Researcher: A phenylalanine sits among the charged side chains of a largely helical surface on our target, cytidylate kinase from Saccharolobus islandicus. The binder is a nanobody, and both chains are numbered sequentially, without an antibody scheme.

The target sequence is: MIIIISGPPGSGKTSVAIKLANELSYKFISAGKIFRDIAQKMGLDIINLNKVAESNFDIDKMVDKKIFEFILSEKNLIIESHIAGWLFREYTNIAIYLWAPLKIRANRIAIRDKISYDQAISQIIKREYMHYKRFNKFYGIDINDLSVFDLVINTSNVDVNNIVKLILTYLSSVSQNPQPLKEKDINDK

The starting nanobody is: EVQLVESGGGLVQPGRSLTLSCAASGFTVSTDLMGWYRQAPGKQRELVALIYDDITIYADSVKGRFTISRDNAKNSIYLQMNSLRPEDTALYYCAKLELPIEEDPDESNIYWGQGTQVTVSS

Predicted starting complex, target first:
């Protein structure tokens, strides 16, 4: 089963995706990790990553092609990606969206990155604006359209372990063999 | 196992062209992220070009002059270097880049060839 975990920065999607992958014994991939790894191998520092993303869509294309290859080759996979829920929905069994209010996400990021709350707010607003422009321009995706997701969870007041339990309960409640919207095809790129 | 063998380096005059080749064994180049890097004397190794499927990326310093390509039948990648400049003088490495499949900071590697020397001088 191929499961997508999407959501904005600071939504808890990475922590949830890792724990869910461990509970299911599934392989785990992160679009953000792949992107940063390519950028580091290009000699770009992590601070300039958003500037690179604004001016060079080829890294985003490489990341997307690599994720698609994993979808085609892996039977049991957790994909953590901001946009994979829209981009790859047809090739996946379950899509889950995690979110929290900006204030809560900013506080989580400030603690994680050891920066001020005001710096975290500024970074989130800038990243989300750039993501909105880029994804709309490049893919025609409206990241405000949550209708593609099977489950939408507000992570504000629930810890990671209980979010994972909620997801596992959902998975057990759906059809025992949920199907992707479209059959996988090795030639469909 | 994974082996990368570069060839085609040499001494050339500025403005001339050179083609580097990298023969791969132990994996299929058509399904992997491949690249060329270079290391000038006293400098750190830097990216020159990447290829993945039909997507290519170039360093700004070589864009428009260098072309990376792949030959799946020969399991090889190439670097066509046109309009060579003295600052292109370096040891050039073929590389295979592994990308992470799990959230583990130590799981990604780069496999290197031995390198081939390119010297551009008048």
């Amino acid at each position: 089963m191929i499961i997508i975990i999407s959501g904005p920065p600071g939504s808890g999607k990475t922590s949830v995706a890792i724990k869910l992958a461990n509970e299911l014994s599934y392989k785990f991939i992160s679009a953000g990790k792949i992107f940063r790894d390519i950028a580091q191998k290009m000699g770009l520092d992590i601070i300039n990553l958003n500037k690179v993303a604004e001016s060079n869509f080829d890294i985003d294309k490489m990341v997307d092609k690599k994720i698609f290859e994993f979808i085609l080759s892996e039977k049991n996979l957790i994909i953590e990606s901001h946009i994979a829920g829209w981009l790859f929905r047809e090739y996946t069994n379950i899509a889950i969206y995690l979110w929290a209010p900006l204030k809560i996400r900013a506080n989580r990021i400030a603690i994680r990155d050891k920066i001020s709350y005001d710096q975290a707010i500024s970074q989130i607003i800038k990243r989300e604006y750039m993501h909105y422009k880029r994804f709309n321009k490049f893919y025609g995706i409206d990241i405000n359209d949550l209708s593609v997701f099977d489950l939408v969870i507000n992570t504000s007041n629930v810890d990671v372990n209980n979010i994972v339990k909620l997801i596992l309960t959902y998975l057990s409640s759906v059809s025992q063999n949920p199907q992707p919207l479209k059959e996988k095809d090795i030639n469909d790129k | 196992e994974v082996q990368l063998v570069e060839s085609g380096g040499g001494l050339v005059q500025p403005g001339r062209s050179l083609t580097l080749s990298c023969a791969a064994s132990g994996f299929t180049v058509s399904t992997d992220l491949m690249g060329w890097y270079r290391q000038a004397p006293g400098k750190q190794r830097e990216l020159v070009a990447l290829i993945y499927d039909d997507i290519t990326i170039y360093a700004d310093s070589v864009k428009g002059r260098f072309t990376i390509s792949r030959d799946n039948a020969k399991n090889s990648i190439y670097l066509q270097m046109n309009s060579l400049r003295p600052e292109d003088t370096a040891l050039y490495y073929c590389a295979k880049l592994e990308l992470p499949i799990e959230e583990d900071p130590d799981e990604s590697n780069i496999y290197w060839g031995q390198g081939t020397q390119v010297t551009v001088s008048s």

Modeller: Every structure and effect on binding here is computed, with nothing measured. Each variant is compared with the template, the best design so far.

Researcher: Are P100A and E107P together, in the binder's CDR3 loop, a gain or a loss for binding?

Modeller: A predicted gain, and this becomes the template. The starting design has no reliable placement on the target. Now binder Ala100 rests against target Asp37 and hydrogen-bonds to it through the backbone, while binder Pro107 makes no lasting contact. Removing proline frees a backbone NH, and adding one may stiffen the loop, but neither edit can be credited alone.

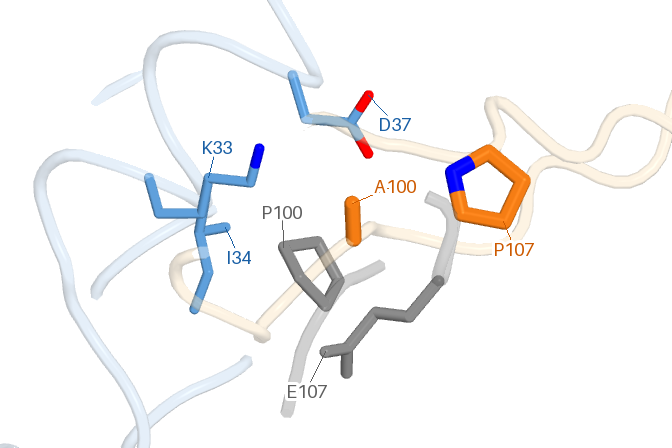
P100A and E107P, with old side chains in gray, new ones in orange, and target Lys33, Ile34 and Asp37 in blue. These views use one predicted model apiece and draw its polar contacts as dashes; the text counts only contacts that most of the models share.

Researcher: What is your verdict on N109P in CDR3: a help, a hindrance, or neither?

Modeller: Neither, by prediction, so the template stays. Both residues only graze target Lys41. Neighbouring binder Ser108 switches to a backbone hydrogen bond with that lysine.

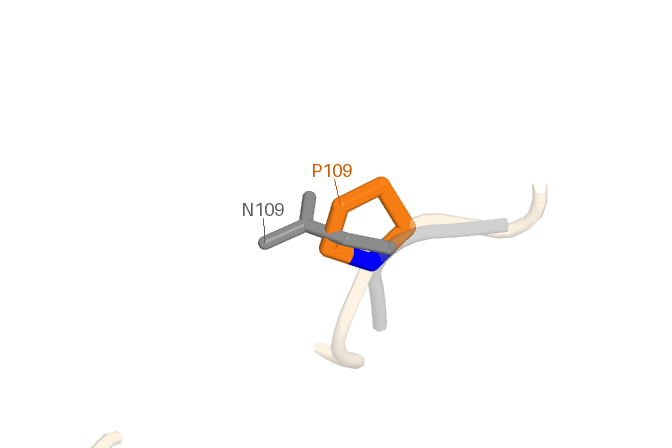
N109P, with no target residue close enough to draw.

Researcher: Consider D106V, also in CDR3. Does it raise, lower, or preserve binding?

Modeller: It is expected to preserve it, and is not kept. Neither aspartate nor valine steadily touches the target, so the charge seems dispensable in this template.

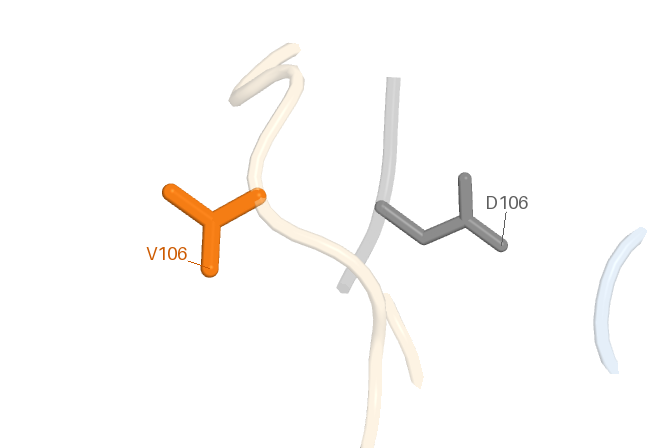
D106V, with the old binder laid onto the new pose.

Researcher: Is D106Y a gain or a loss?

Modeller: A predicted wash, and the template stands. Even the larger tyrosine finds no steady partner, although binder Glu102 comes to lie against target Phe28.

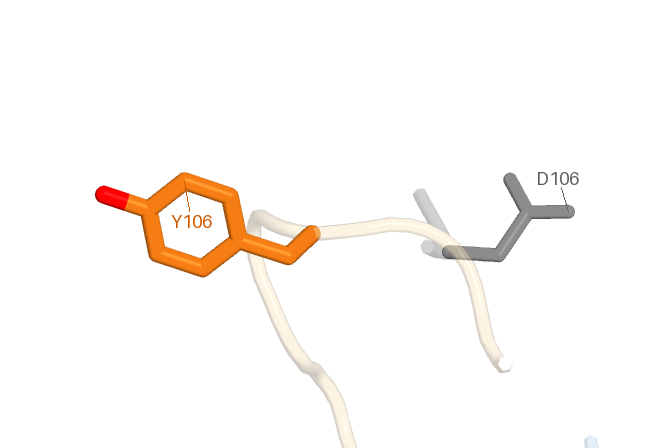
D106Y, with the old binder superimposed on the new pose.

Researcher: Does Y52V in CDR2 help or hinder?

Modeller: It hinders predicted binding severely and is dropped. Binder Tyr52 lies against target Met62, Lys65 and Lys66 and hydrogen-bonds to Glu69. With valine, no dependable pose remains. Presumably it is too short to cover that helical surface, and it has no hydroxyl for the glutamate.

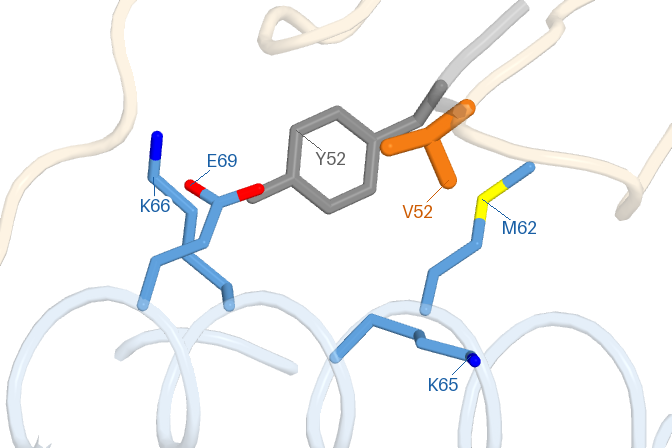
Y52V beside target Met62, Lys65, Lys66 and Glu69.

Researcher: Take L97Q in CDR3. Does binding rise, fall, or hold?

Modeller: Predicted binding falls sharply, so leucine stays. Binder Leu97 leans on target Lys41, whereas the glutamine variant cannot be placed with confidence. Lysine has a long hydrocarbon stem below its charge, which probably suits leucine better than a polar amide.

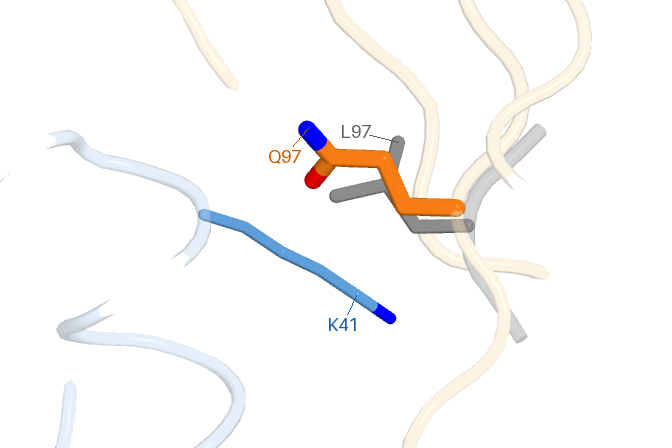
L97Q beside target Lys41.

Researcher: Are I101H and S108L, both in CDR3, a gain or a loss?

Modeller: A large predicted loss, and neither is kept. In the template, binder Ile101 nestles against target Ile29, Ile34 and Phe70, and binder Ser108 hydrogen-bonds to target Lys41. The variant has no convincing pose. Histidine brings polarity to a greasy patch and leucine removes a hydroxyl, so either or both could be responsible.

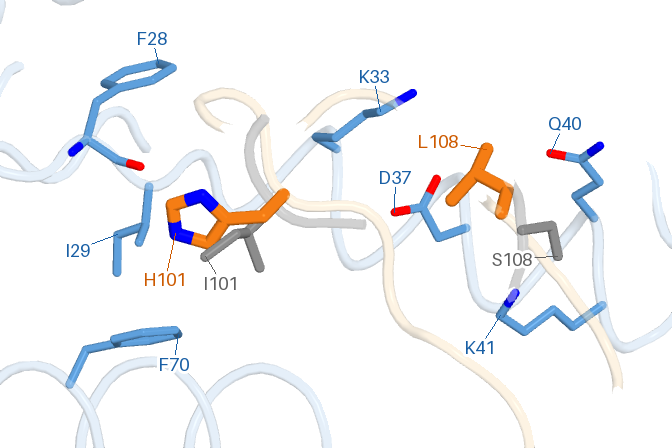
I101H and S108L, with target residues including Ile29, Asp37, Lys41 and Phe70.

Researcher: What is your verdict on I55F in CDR2?

Modeller: A major hindrance in the prediction, so isoleucine stays. Binder Ile55 fits against target Asp58, Lys61, Met62 and Lys65, but phenylalanine leaves the complex without a settled arrangement. Both are hydrophobic, which suggests that size and shape matter here.

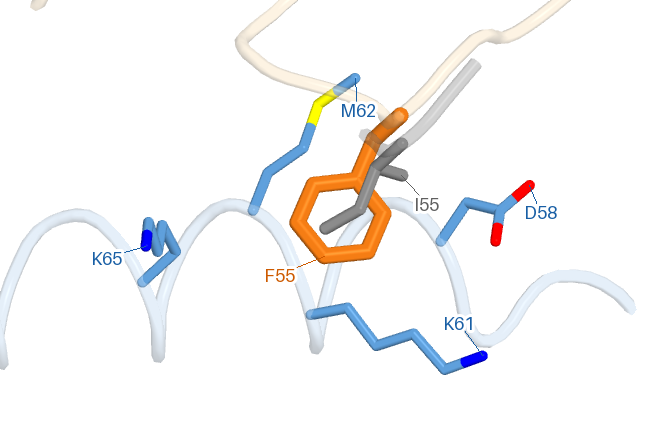
I55F beside target Asp58, Lys61, Met62 and Lys65.

Researcher: Consider L99V in CDR3. Does it raise, lower, or preserve binding?

Modeller: It preserves modelled binding and is not adopted. Leucine touches target Ile38, and valine adds Ile34 and Asp37. Elsewhere contacts come and go, with binder Glu103 trading target Ile18 for Thr14 and Ser30, so the changes may offset each other.

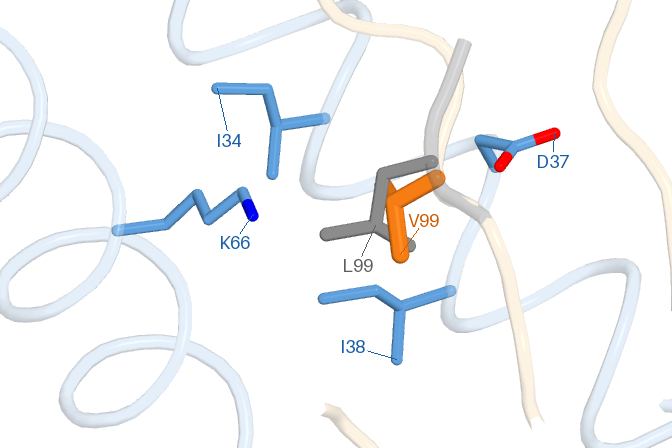
L99V beside target Ile34, Asp37, Ile38 and Lys66.

Researcher: Is I101V a gain or a loss?

Modeller: A slight predicted gain, and it joins the template. Valine keeps isoleucine's contacts with target Ile29, Ile34 and Phe70, and adds a hydrogen bond between its backbone and that of target Ser30. The shorter side chain may let the loop settle closer to that strand.

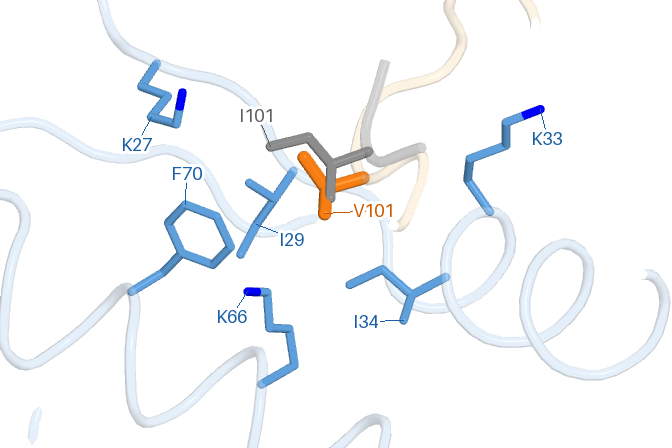
I101V, with target residues including Ile29, Ile34 and Phe70.

Researcher: Is E102P, next along CDR3, a help or a hindrance?

Modeller: Neither, as computed, so glutamate stays. Binder Glu102 touches target Phe28, and proline also reaches Lys27 and Phe70. However, binder Val101 loses its hold on target Ile29 and Ile34, which may cancel any benefit.

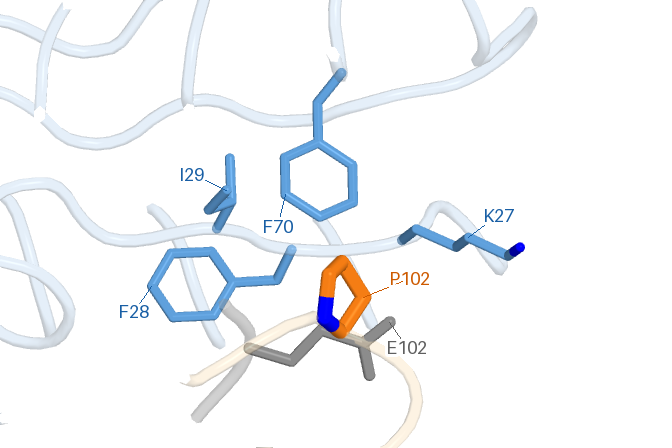
E102P near target Lys27, Phe28, Ile29 and Phe70, with the old binder laid onto the new pose.

Researcher: Take A100S. Does binding rise, fall, or hold?

Modeller: It is predicted to hold, and alanine remains. Serine keeps the backbone hydrogen bond to target Asp37 but gives up alanine's packing against Lys33 and Asp37. The backbone may matter more here than which small side chain it carries.

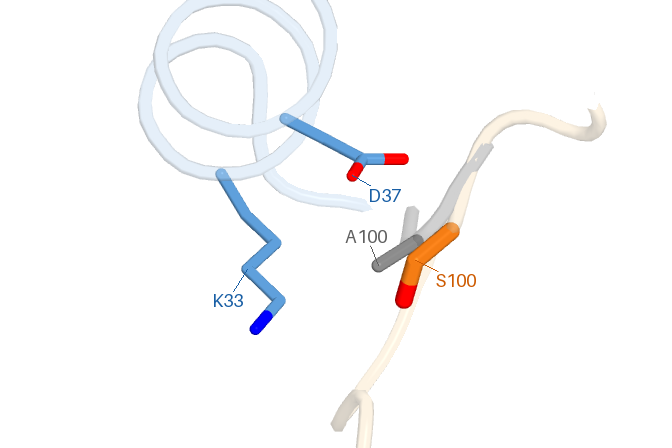
A100S beside target Lys33 and Asp37.

Researcher: Is S108G a gain or a loss?

Modeller: A computed gain, and it is carried forward. Serine hydrogen-bonds to target Lys41, while glycine uses its backbone to bond with both Asp37 and Lys41. Binder Glu102 also gains a salt bridge to target Lys27, and binder Asp104 a backbone hydrogen bond to target Lys33. The hydroxyl is apparently unnecessary, and glycine's freedom may let the loop fit more closely.

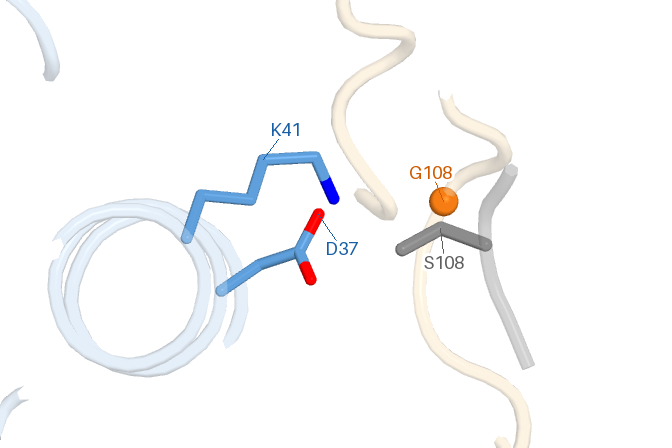
S108G beside target Asp37 and Lys41.

Researcher: What is your verdict on D104N in CDR3?

Modeller: Neither help nor hindrance is predicted, so the template stands. Both residues bond to target Lys33 through the backbone, which plausibly makes the side-chain charge unimportant.

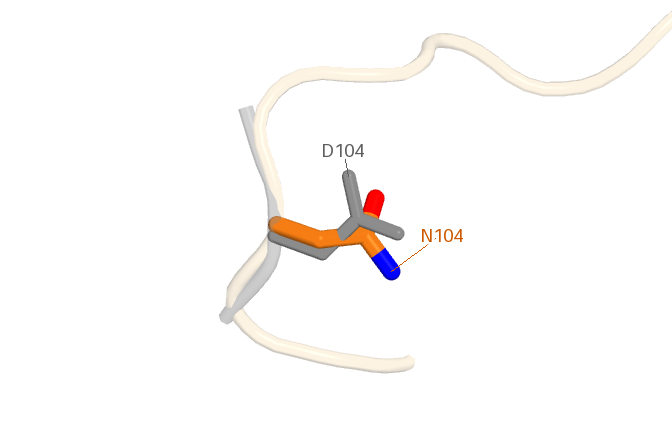
D104N, with no target residue near enough to show.

Researcher: Consider I55Y with V101R. Do they raise, lower, or preserve binding?

Modeller: They lower predicted binding greatly and are discarded. In the template, binder Ile55 meets target Asp58, Lys61 and Met62, while binder Val101 occupies the patch around target Phe70. The variant has no trustworthy pose. Tyrosine may repeat phenylalanine's poor fit at binder position 55, and arginine brings bulk and charge to a nonpolar spot, but their effects cannot be separated.

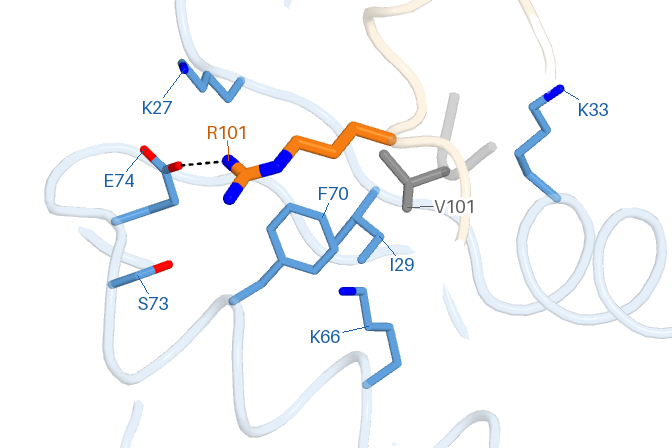
V101R, with target residues including Ile29, Lys66, Phe70 and Glu74.

Researcher: Is D53G in CDR2 a gain or a loss?

Modeller: A predicted gain, giving a new template. Aspartate lies against target Lys65 and forms a salt bridge with it. Glycine hardly reaches that lysine, which binder Ile55 now contacts. The contacts do not fully explain the gain, though an exposed salt bridge can be worth little and glycine may relax the loop.

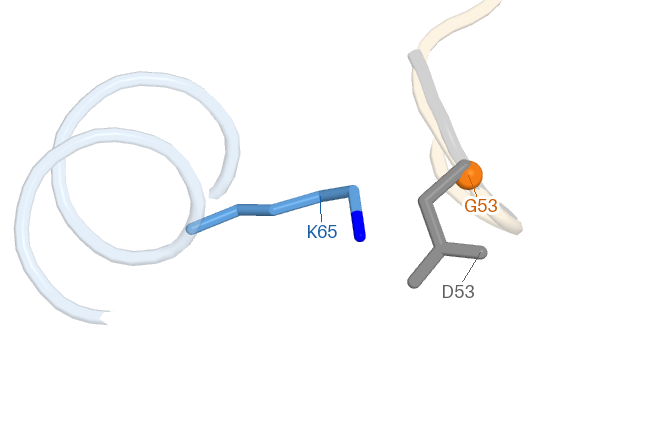
D53G beside target Lys65.

Researcher: Do I55Q and V101M together help or hinder?

Modeller: They are a large predicted hindrance and are not kept. Binder Gln55 retains target Lys61 and Met62 but loses Asp58 and Lys65. Binder Met101 retains target Ile34, Lys66 and Phe70 but loses Ile29 and the backbone bond to Ser30. Both positions seem to suit compact, branched hydrophobic residues, although neither edit can be blamed alone.

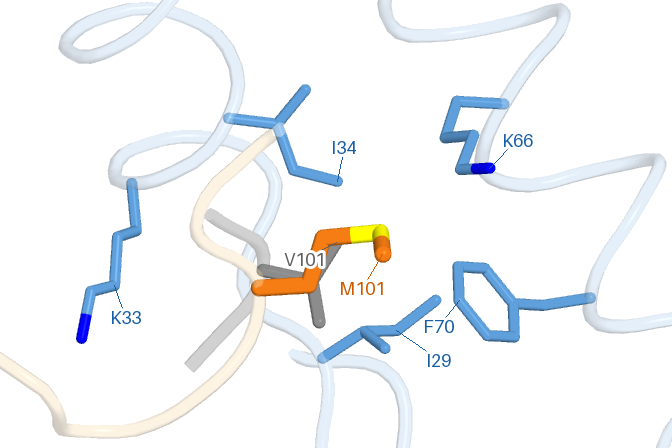
V101M beside target Ile29, Lys33, Ile34, Lys66 and Phe70.

Researcher: Take D106P. Does binding rise, fall, or hold?

Modeller: Modelled binding falls, so aspartate stays. In this template, binder Asp106 has a backbone hydrogen bond to target Lys33. Proline makes no lasting contact, and binder Glu103 loses its packing against target Phe28 and Ser30 and its salt bridge to Arg36. Since valine and tyrosine are tolerated in an earlier template, proline's backbone constraint is a likelier cause than the lost charge.

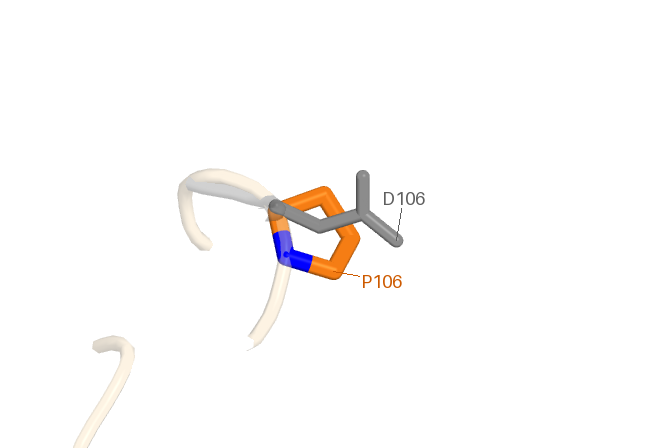
D106P, with no target residue close enough to draw.

Researcher: Is E102T a gain or a loss?

Modeller: A predicted wash, leaving the template unchanged. Glutamate forms a salt bridge with target Lys27 and rests on Phe28, while threonine only brushes Phe28 and Lys33. A new salt bridge from binder Glu103 to target Lys33 may compensate.

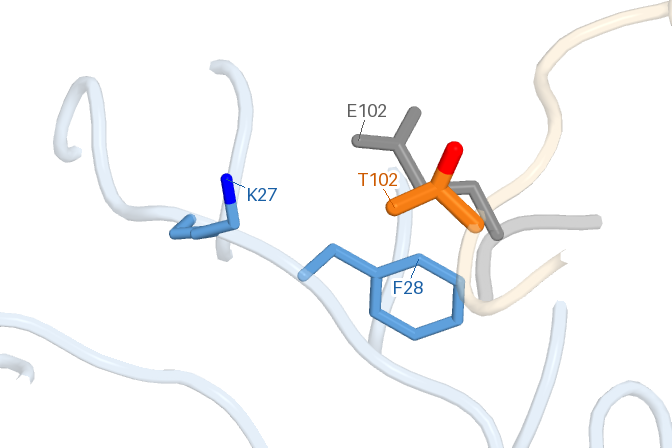
E102T beside target Lys27 and Phe28.

Researcher: Which design comes out best overall?

Modeller: The one carrying D53G, P100A, I101V, E107P and S108G. It has a confidently modelled interface and is predicted to bind far better than the start.

Its sequence is: EVQLVESGGGLVQPGRSLTLSCAASGFTVSTDLMGWYRQAPGKQRELVALIYGDITIYADSVKGRFTISRDNAKNSIYLQMNSLRPEDTALYYCAKLELAVEEDPDPGNIYWGQGTQVTVSS

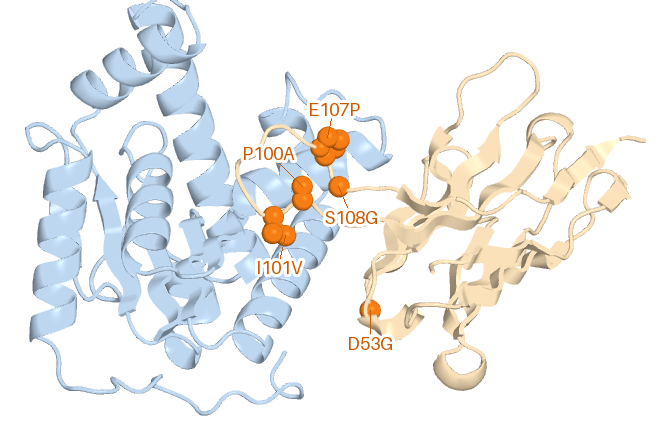
The final complex, with the target pale blue, the binder pale orange, and side chains that differ from the start as orange spheres.

Researcher: What does this target want from a binder?

Modeller: The predictions favor well-fitted hydrophobic side chains in two areas. Around target Met62, they favor binder Tyr52, whose hydroxyl can reach target Glu69, and a branched aliphatic residue like Ile55. Binder Leu47, Leu50 and Ile57 cover target Met42 nearby, though no variant tests them. At target Ile29, Ile34 and Phe70, they favor valine at binder position 101, slightly ahead of isoleucine.

Along the helix bearing target Lys33, Asp37 and Lys41, they favor nonpolar binder Leu97 and a CDR3 backbone free to form hydrogen bonds, with a small residue at 100 and glycine at 108. Glycine also suits position 53 in CDR2, while the charges at binder positions 102 and 104 seem optional.

The predictions argue against shrinking binder Tyr52 to valine, making Leu97 polar, placing an aromatic ring at 55, or putting proline at 106. Long or polar residues at 101 also look risky, though that evidence comes only from paired edits.